Mutations in a minibinder directed at a Halalkalibacterium halodurans pectin degradation protein

The target is a pectin degradation protein from the bacterium Halalkalibacterium halodurans, and the sequence used may represent one domain of it.

Target sequence: MDFELWEYPEPGIKRKLYKPGEKLMIMKVVFEEGAEGASHSHPHEQLTYCLKGDMEFTIKGKVKRIQEGEVLTIPPHAVHGAKALAPSIILDVFTPLREDLLSDTSSV

The site lies mostly on β-strands, where hydrophobic and aromatic side chains sit among charged ones, and extends into neighboring loops. The binder is a 65-residue helical miniprotein.

Starting binder sequence: GSIFKSRNEAIEFALENLSDEELEEIFRRAGEEGKENGLSDRETLRVLLAKLAEAAVEEAERRNQ

Predicted complex (target, then binder):
């Protein structure tokens, strides 16, 4: 994934990866209403901040809703998926760096 | 003065209008501050968001002068 370029991983979702610092990796994700991000997991802790809208996350089978200004912690290895209940913009913050996203042959 | 209606508006402005180098530096400084001060990951996120908002205000003021 190239930095600062929009990627369209799934219908109704676009994302942009920012050039990371030393310890934090940041991604902006924009959802159309009703768009769903498929469940996945990764070893990195994820903090998700809602910049706009209304999001529903499923984390280890538990549903959590976050709205504008709220933050959600997704523990390392926790299976999680997302659904936008309204047009939404989130900021995903990972620590440590998600090196899997830094290569052209990134795994999902 | 406050140029943005909300902190989130300022944060988004920074993310979309600062250079790659400026953003990288902000991300680095926030992570370093979190480590140096023993901050939790949520506290480090708050530092990051604050730095982005501050940088947005500075950039918007430069553009208005």
């Amino acid at each position: 994934m190239d930095f600062e370029l929009w990627e369209y991983p799934e219908p109704g979702i676009k994302r942009k990866l920012y050039k990371p610092g030393e310890k934090l990796m940041i991604m902006k994700v924009v959802f159309e209403e009703g768009a769903e991000g498929a469940s996945h997991s990764h070893p990195h802790e994820q903090l998700t901040y809602c910049l706009k809208g209304d999001m529903e996350f499923t984390i280890k089978g538990k549903v959590k809703r976050i709205q504008e200004g709220e933050v959600l912690t997704i523990p390392p290895h926790a299976v999680h998926g997302a659904k936008a209940l309204a047009p939404s913009i989130i900021l995903d913050v990972f620590t440590p760096l998600r090196e899997d996203l830094l290569s052209d042959t990134s795994s999902v | 003065g406050s140029i943005f209606k909300s902190r989130n508006e300022a944060i988004e402005f920074a993310l979309e209008n600062l250079s790659d180098e400026e953003l990288e530096e902000i991300f680095r400084r926030a992570g370093e501050e979190g480590k140096e001060n023993g901050l939790s990951d949520r506290e480090t996120l708050r530092v990051l968001l604050a730095k982005l908002a501050e940088a947005a205000v500075e950039e918007a003021e430069r553009r208005n002068q």

The structures and binding outcomes described here all come from computation, not measurement. Each candidate is made from, and compared with, the working design, meaning the best one up to that point. Mutations always refer to the binder.

1. D41Y, in helix 3, is predicted to be neutral. The original aspartate lies against target E45, a like charge. Tyrosine removes that pairing, reaches target L47, V93 and T95, and hydrogen bonds to the target backbone from V93 to T95, while binder R42 also meets target L47. These additions look favorable, so the contacts do not explain the lack of gain. D41 stays.

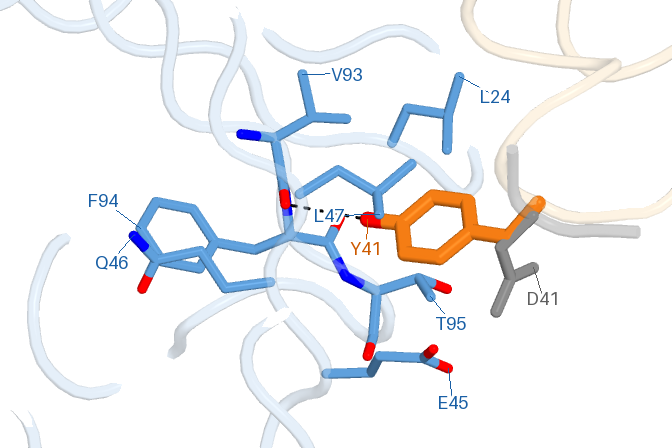
D41Y beside target E45, L47 and V93 to T95, with the old side chain in gray, the new one in orange and target residues in blue. Here and below, any dashes link polar atoms that lie close in one sampled model; the discussion ignores those that don't recur across predictions.

2. With E16V, in helix 1, predicted affinity decreases sharply. The glutamate forms salt bridges with target K16 and K28 and a hydrogen bond with target Y18, whereas valine only grazes K28. Leaving both lysines without this acidic partner probably accounts for much of the loss, and the mutation is discarded.

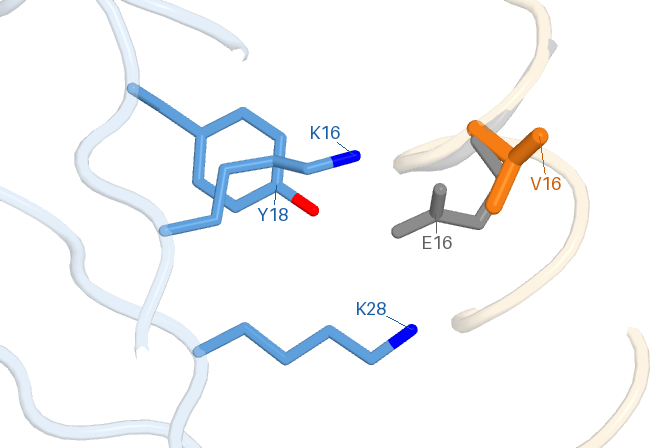
E16V with target K16, Y18 and K28.

3. L45R, in helix 3, is expected to give a much weaker binder. The leucine rests on target L47 and V71, a hydrophobic patch. The arginine candidate cannot be placed reliably on the target, so its contacts are unknown. A long, charged side chain plausibly fits this patch poorly, and L45 is kept.

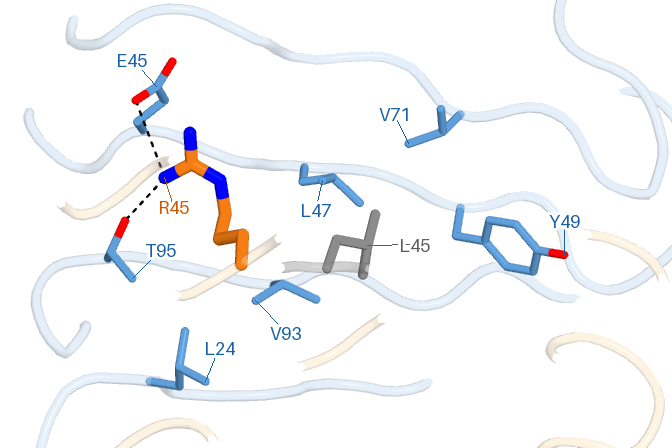
L45R among target E45, L47, Y49, V71 and V93.

4. E16D/D20P is predicted to strengthen binding. In helix 1, the shorter aspartate keeps the salt bridges to target K16 and K28. It gives up the hydrogen bond to target Y18, which now bonds to the backbone of binder L15. At the start of helix 2, a location that often suits proline, P20 still touches target E4 but removes the like-charge pairing. Either mutation could be responsible, and both enter the working design.

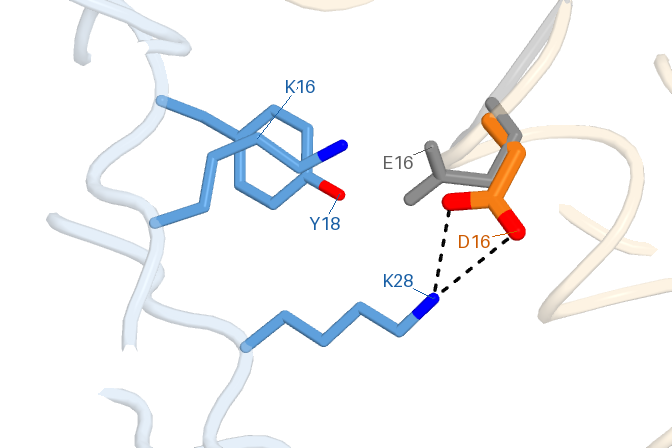
E16D with target K16, Y18 and K28.

5. L49F, in helix 3, is predicted to weaken binding. The leucine lies against target Y49; phenylalanine keeps this contact and adds target L91. Nearby, binder L45 shifts from target V71 to V93, suggesting that the ring disturbs the seating of the helix. L49 is retained.

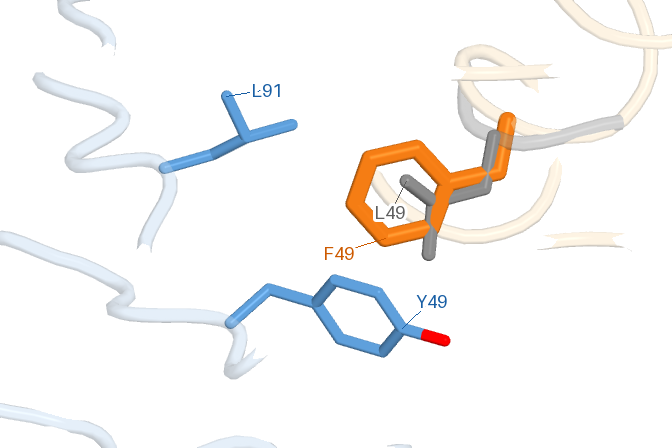
L49F next to target Y49 and L91.

6. R42L, in helix 3, leaves predicted affinity about the same. Arginine hydrogen bonds to target T73, while leucine instead makes nonpolar contact with target L47 and V71. The two kinds of interaction may be of similar value here, and the working design keeps R42.

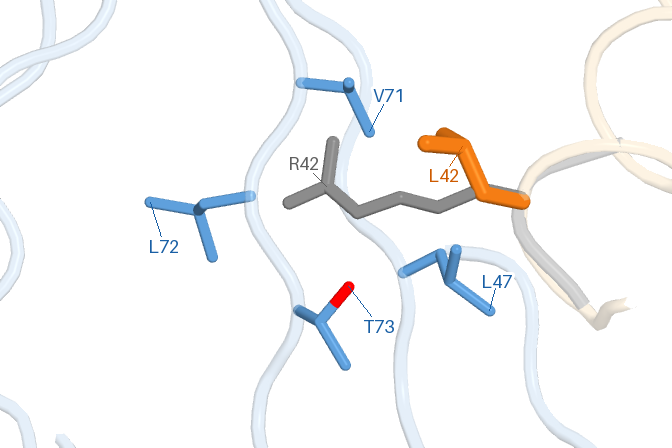
R42L near target L47, V71 and T73.

7. L23M, in helix 2, is predicted to be neutral. Both side chains lean on target Y18, and binder F27 gains contact with target K19 and P20. Flexible, nonpolar methionine seems an adequate substitute against the ring, but with no advantage it is not adopted.

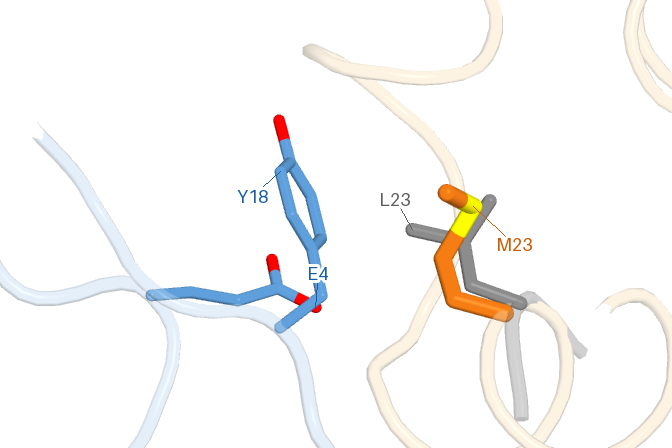
L23M with target E4 and Y18.

8. Predicted affinity decreases steeply with R28Y/L45F. In helix 2, the arginine only brushes target G21 and E22, and tyrosine settles against E22. In helix 3, phenylalanine keeps the leucine's contacts with target L47 and V71 and extends to Y49 and V93, while binder R42 reaches target L47. Crowding at position 45 is a possibility, given that arginine also fares badly there, but the two effects cannot be separated. Neither mutation is kept.

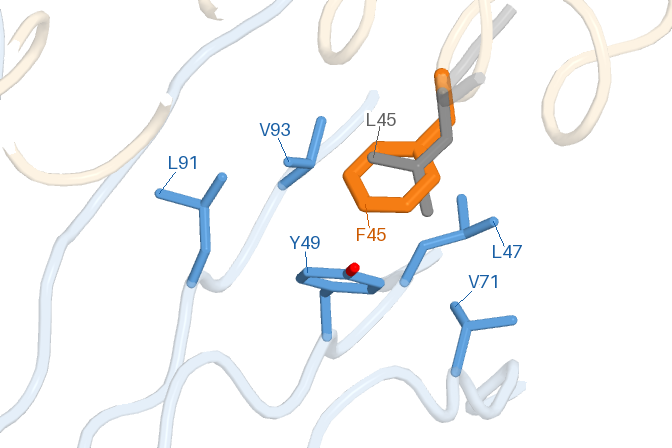
L45F among target L47, Y49, V71 and V93.

9. K35Q, in helix 2, has little effect on predicted affinity. In the working design the lysine makes only glancing contact with target K23, whereas glutamine lies against it and forms a hydrogen bond. An exposed polar contact may be worth little in competition with water. K35 remains.

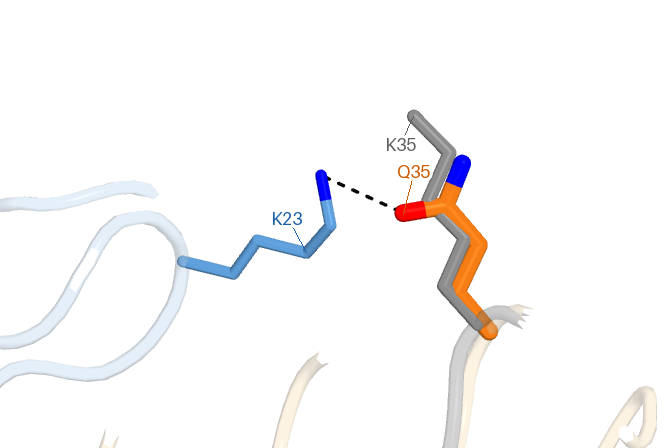
K35Q beside target K23.

10. L23Q/L49V is expected to be a weaker binder. In helix 2, glutamine still touches target Y18, but offers the ring a more polar surface. In helix 3, the shorter valine loses target Y49 and scarcely reaches L91, while binder I11 picks up contact with target Y49. Poorer hydrophobic packing at either position could explain the result, and the pair is set aside.

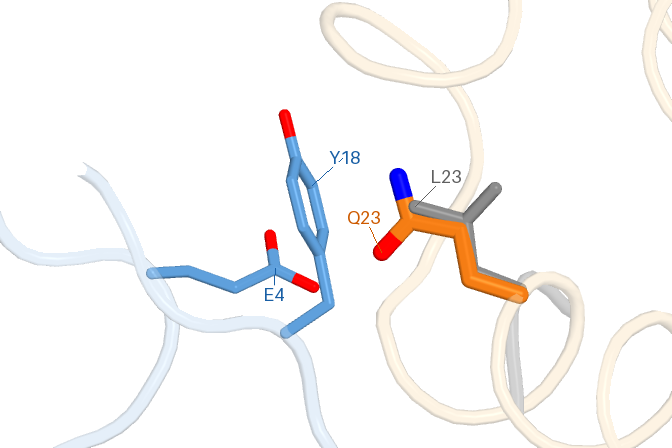
L23Q with target E4 and Y18.

11. L23V is predicted to be deleterious. Valine preserves the contact with target Y18, binder F27 gains target K19 and P20, and a like-charge approach between binder E32 and target E22 disappears. None of this explains the decline. Valine is β-branched and less suited to a helix than leucine or methionine, which may matter. The mutation is dropped.

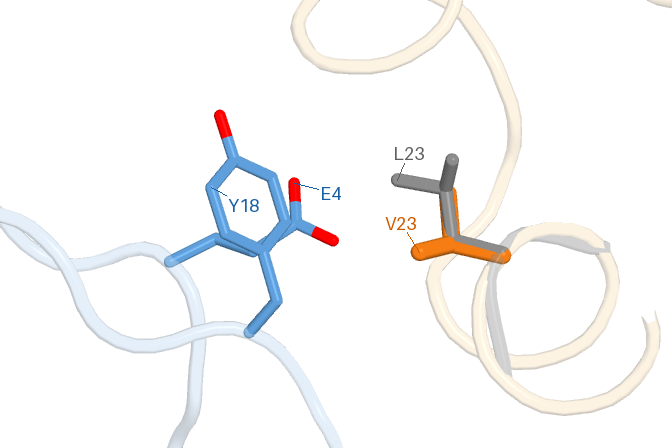
L23V with target E4 and Y18.

12. L23I is predicted to weaken binding. Isoleucine also touches target Y18, binder F27 gains target K19, and binder E32 again loses its approach to target E22. Because isoleucine matches leucine in size and methionine is tolerated, β-branching is a likelier cause than volume for both this result and that of valine. L23 stays.

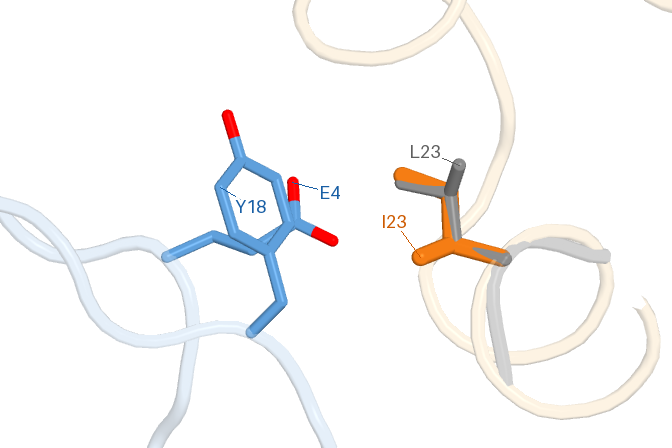
L23I with target E4 and Y18.

13. With F27Y/L48A, predicted affinity decreases. In helix 2, tyrosine keeps the phenylalanine's contact with target I26 but exchanges Y18 for L24. In helix 3, alanine loses the leucine's contact with target I26 and finds no lasting partner. Elsewhere, binder E12 replaces I11 against target L51, binder D16 takes over the hydrogen bond to target Y18 from the binder L15 backbone, and binder P20 moves from target E4 to K19. The binder seems to shift as a whole, and neither mutation can be singled out. Both are discarded.

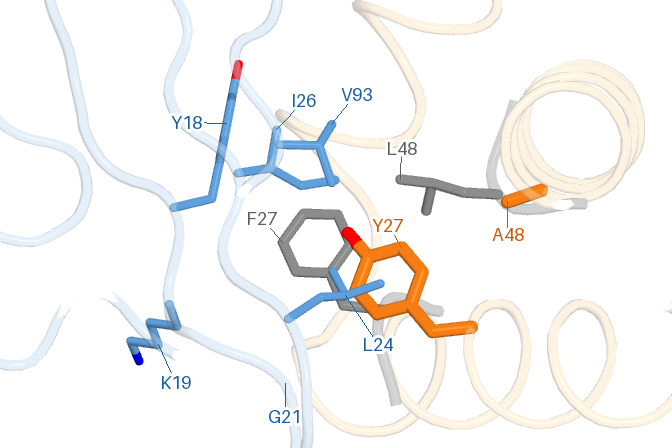
F27Y/L48A around target Y18, L24 and I26.

14. L49A is predicted to be strongly deleterious. Alanine loses the leucine's contact with target Y49 and makes no persistent contact of its own. Binder I11 and L45 move onto target Y49, and binder D41 meets target L47, apparently without compensating. Since phenylalanine is also unfavorable, this position seems to need a side chain close to leucine in size and shape, and L49 is kept.

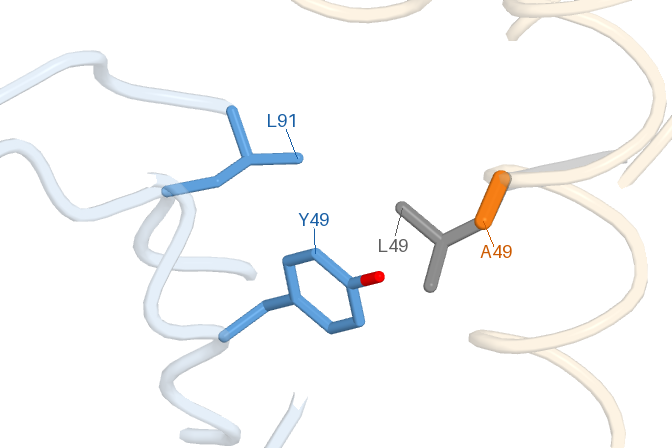
L49A next to target Y49 and L91.

15. F27L, in helix 2, is expected to give a stronger binder. Leucine keeps the contact with target I26 and trades Y18 for target P20. Binder P20 no longer touches target E4, and binder L48 leaves target I26. The smaller, aliphatic side chain may sit more comfortably between the strand and the loop, although the contacts alone do not account for the gain. F27L joins the working design.

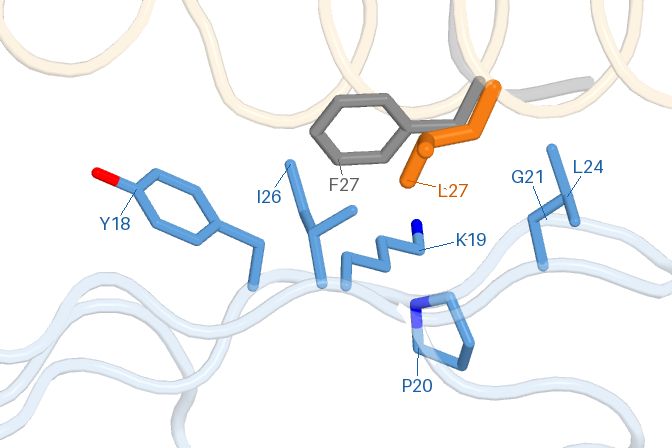
F27L near target Y18, P20 and I26.

16. E24K/R42Y is predicted to be neutral. In helix 2, lysine stays against target K19 but forfeits the salt bridge that glutamate makes with it in the working design. In helix 3, tyrosine exchanges the hydrogen bond to target T73 for contact with V71. Binder P20 gains target E4 and K19, and binder K35 meets target K23. The effects may be small or may cancel, and neither mutation is carried forward.

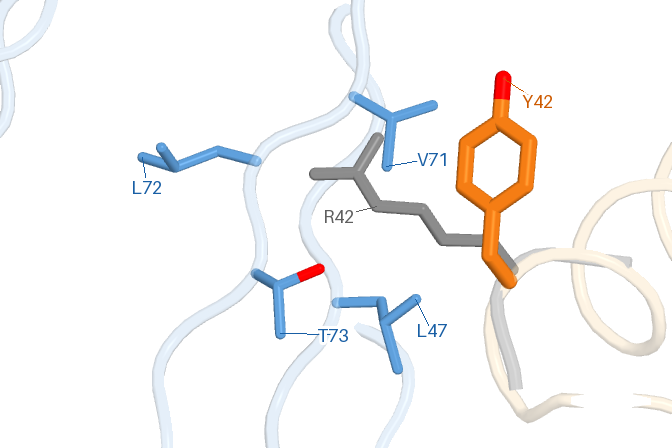
R42Y near target L47, V71 and T73.

17. Predicted affinity is essentially unchanged by E12D/G31A. In helix 1, aspartate retains the salt bridge to target K28 but loses the glutamate's bridge to K52 and its contact with L51. In helix 2, alanine adds a methyl group against target L24, which glycine hardly reaches. Binder P20 also gains target K19, and binder L27 gains target G21. Added packing may offset the shorter acid's losses. The working design stands.

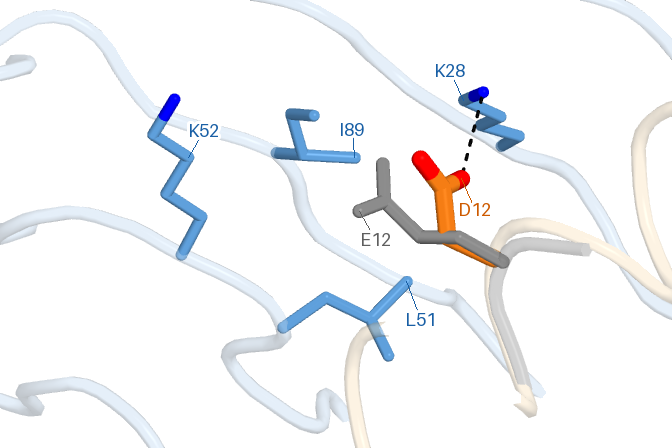
E12D with target K28, L51 and K52.

The best design overall is candidate 15, which carries E16D/D20P/F27L. It is expected to be a much stronger binder than the starting design, and its interface is modelled with confidence.

Final binder sequence: GSIFKSRNEAIEFALDNLSPEELEEILRRAGEEGKENGLSDRETLRVLLAKLAEAAVEEAERRNQ

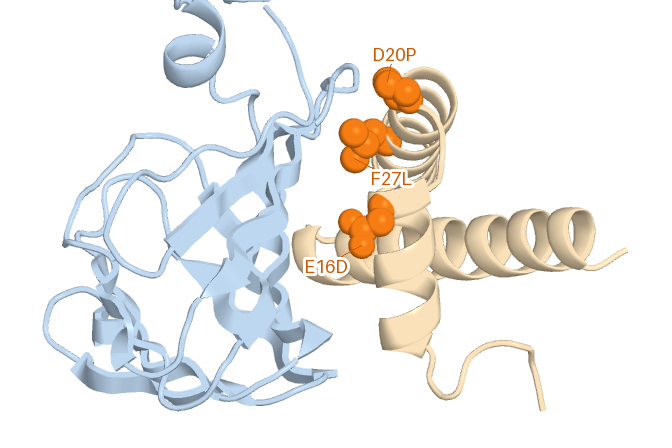
The final complex, with the target in pale blue, the binder in pale orange and side chains that differ from the start as orange spheres.

The predictions favor a binder that combines an acidic anchor with well-fitted aliphatic side chains. Binder position 16 should carry an acid facing target K16 and K28; aspartate, alongside proline at 20, is the best combination tried. Leucine is favored at binder position 45, against target L47 and V71, at 49, against target Y49, and at 27, against target P20 and I26. Position 23, on target Y18, accepts leucine or methionine. In helix 1, binder N8 hydrogen bonds to target Y49 and the L51 backbone, I11 covers target L51, and L15 covers target Y18 and L91, although these three positions are untested.

The predictions argue against valine in place of the acid at binder position 16, arginine at 45, a very small or bulky side chain at 49, and β-branching at 23. Phenylalanine at 45 is suspect, though tried only in a pair. The substitutions at binder positions 35, 41 and 42, and the paired ones at 12, 24 and 31, leave predicted affinity about the same. On this surface, side-chain fit at the central positions appears to matter more than added contacts.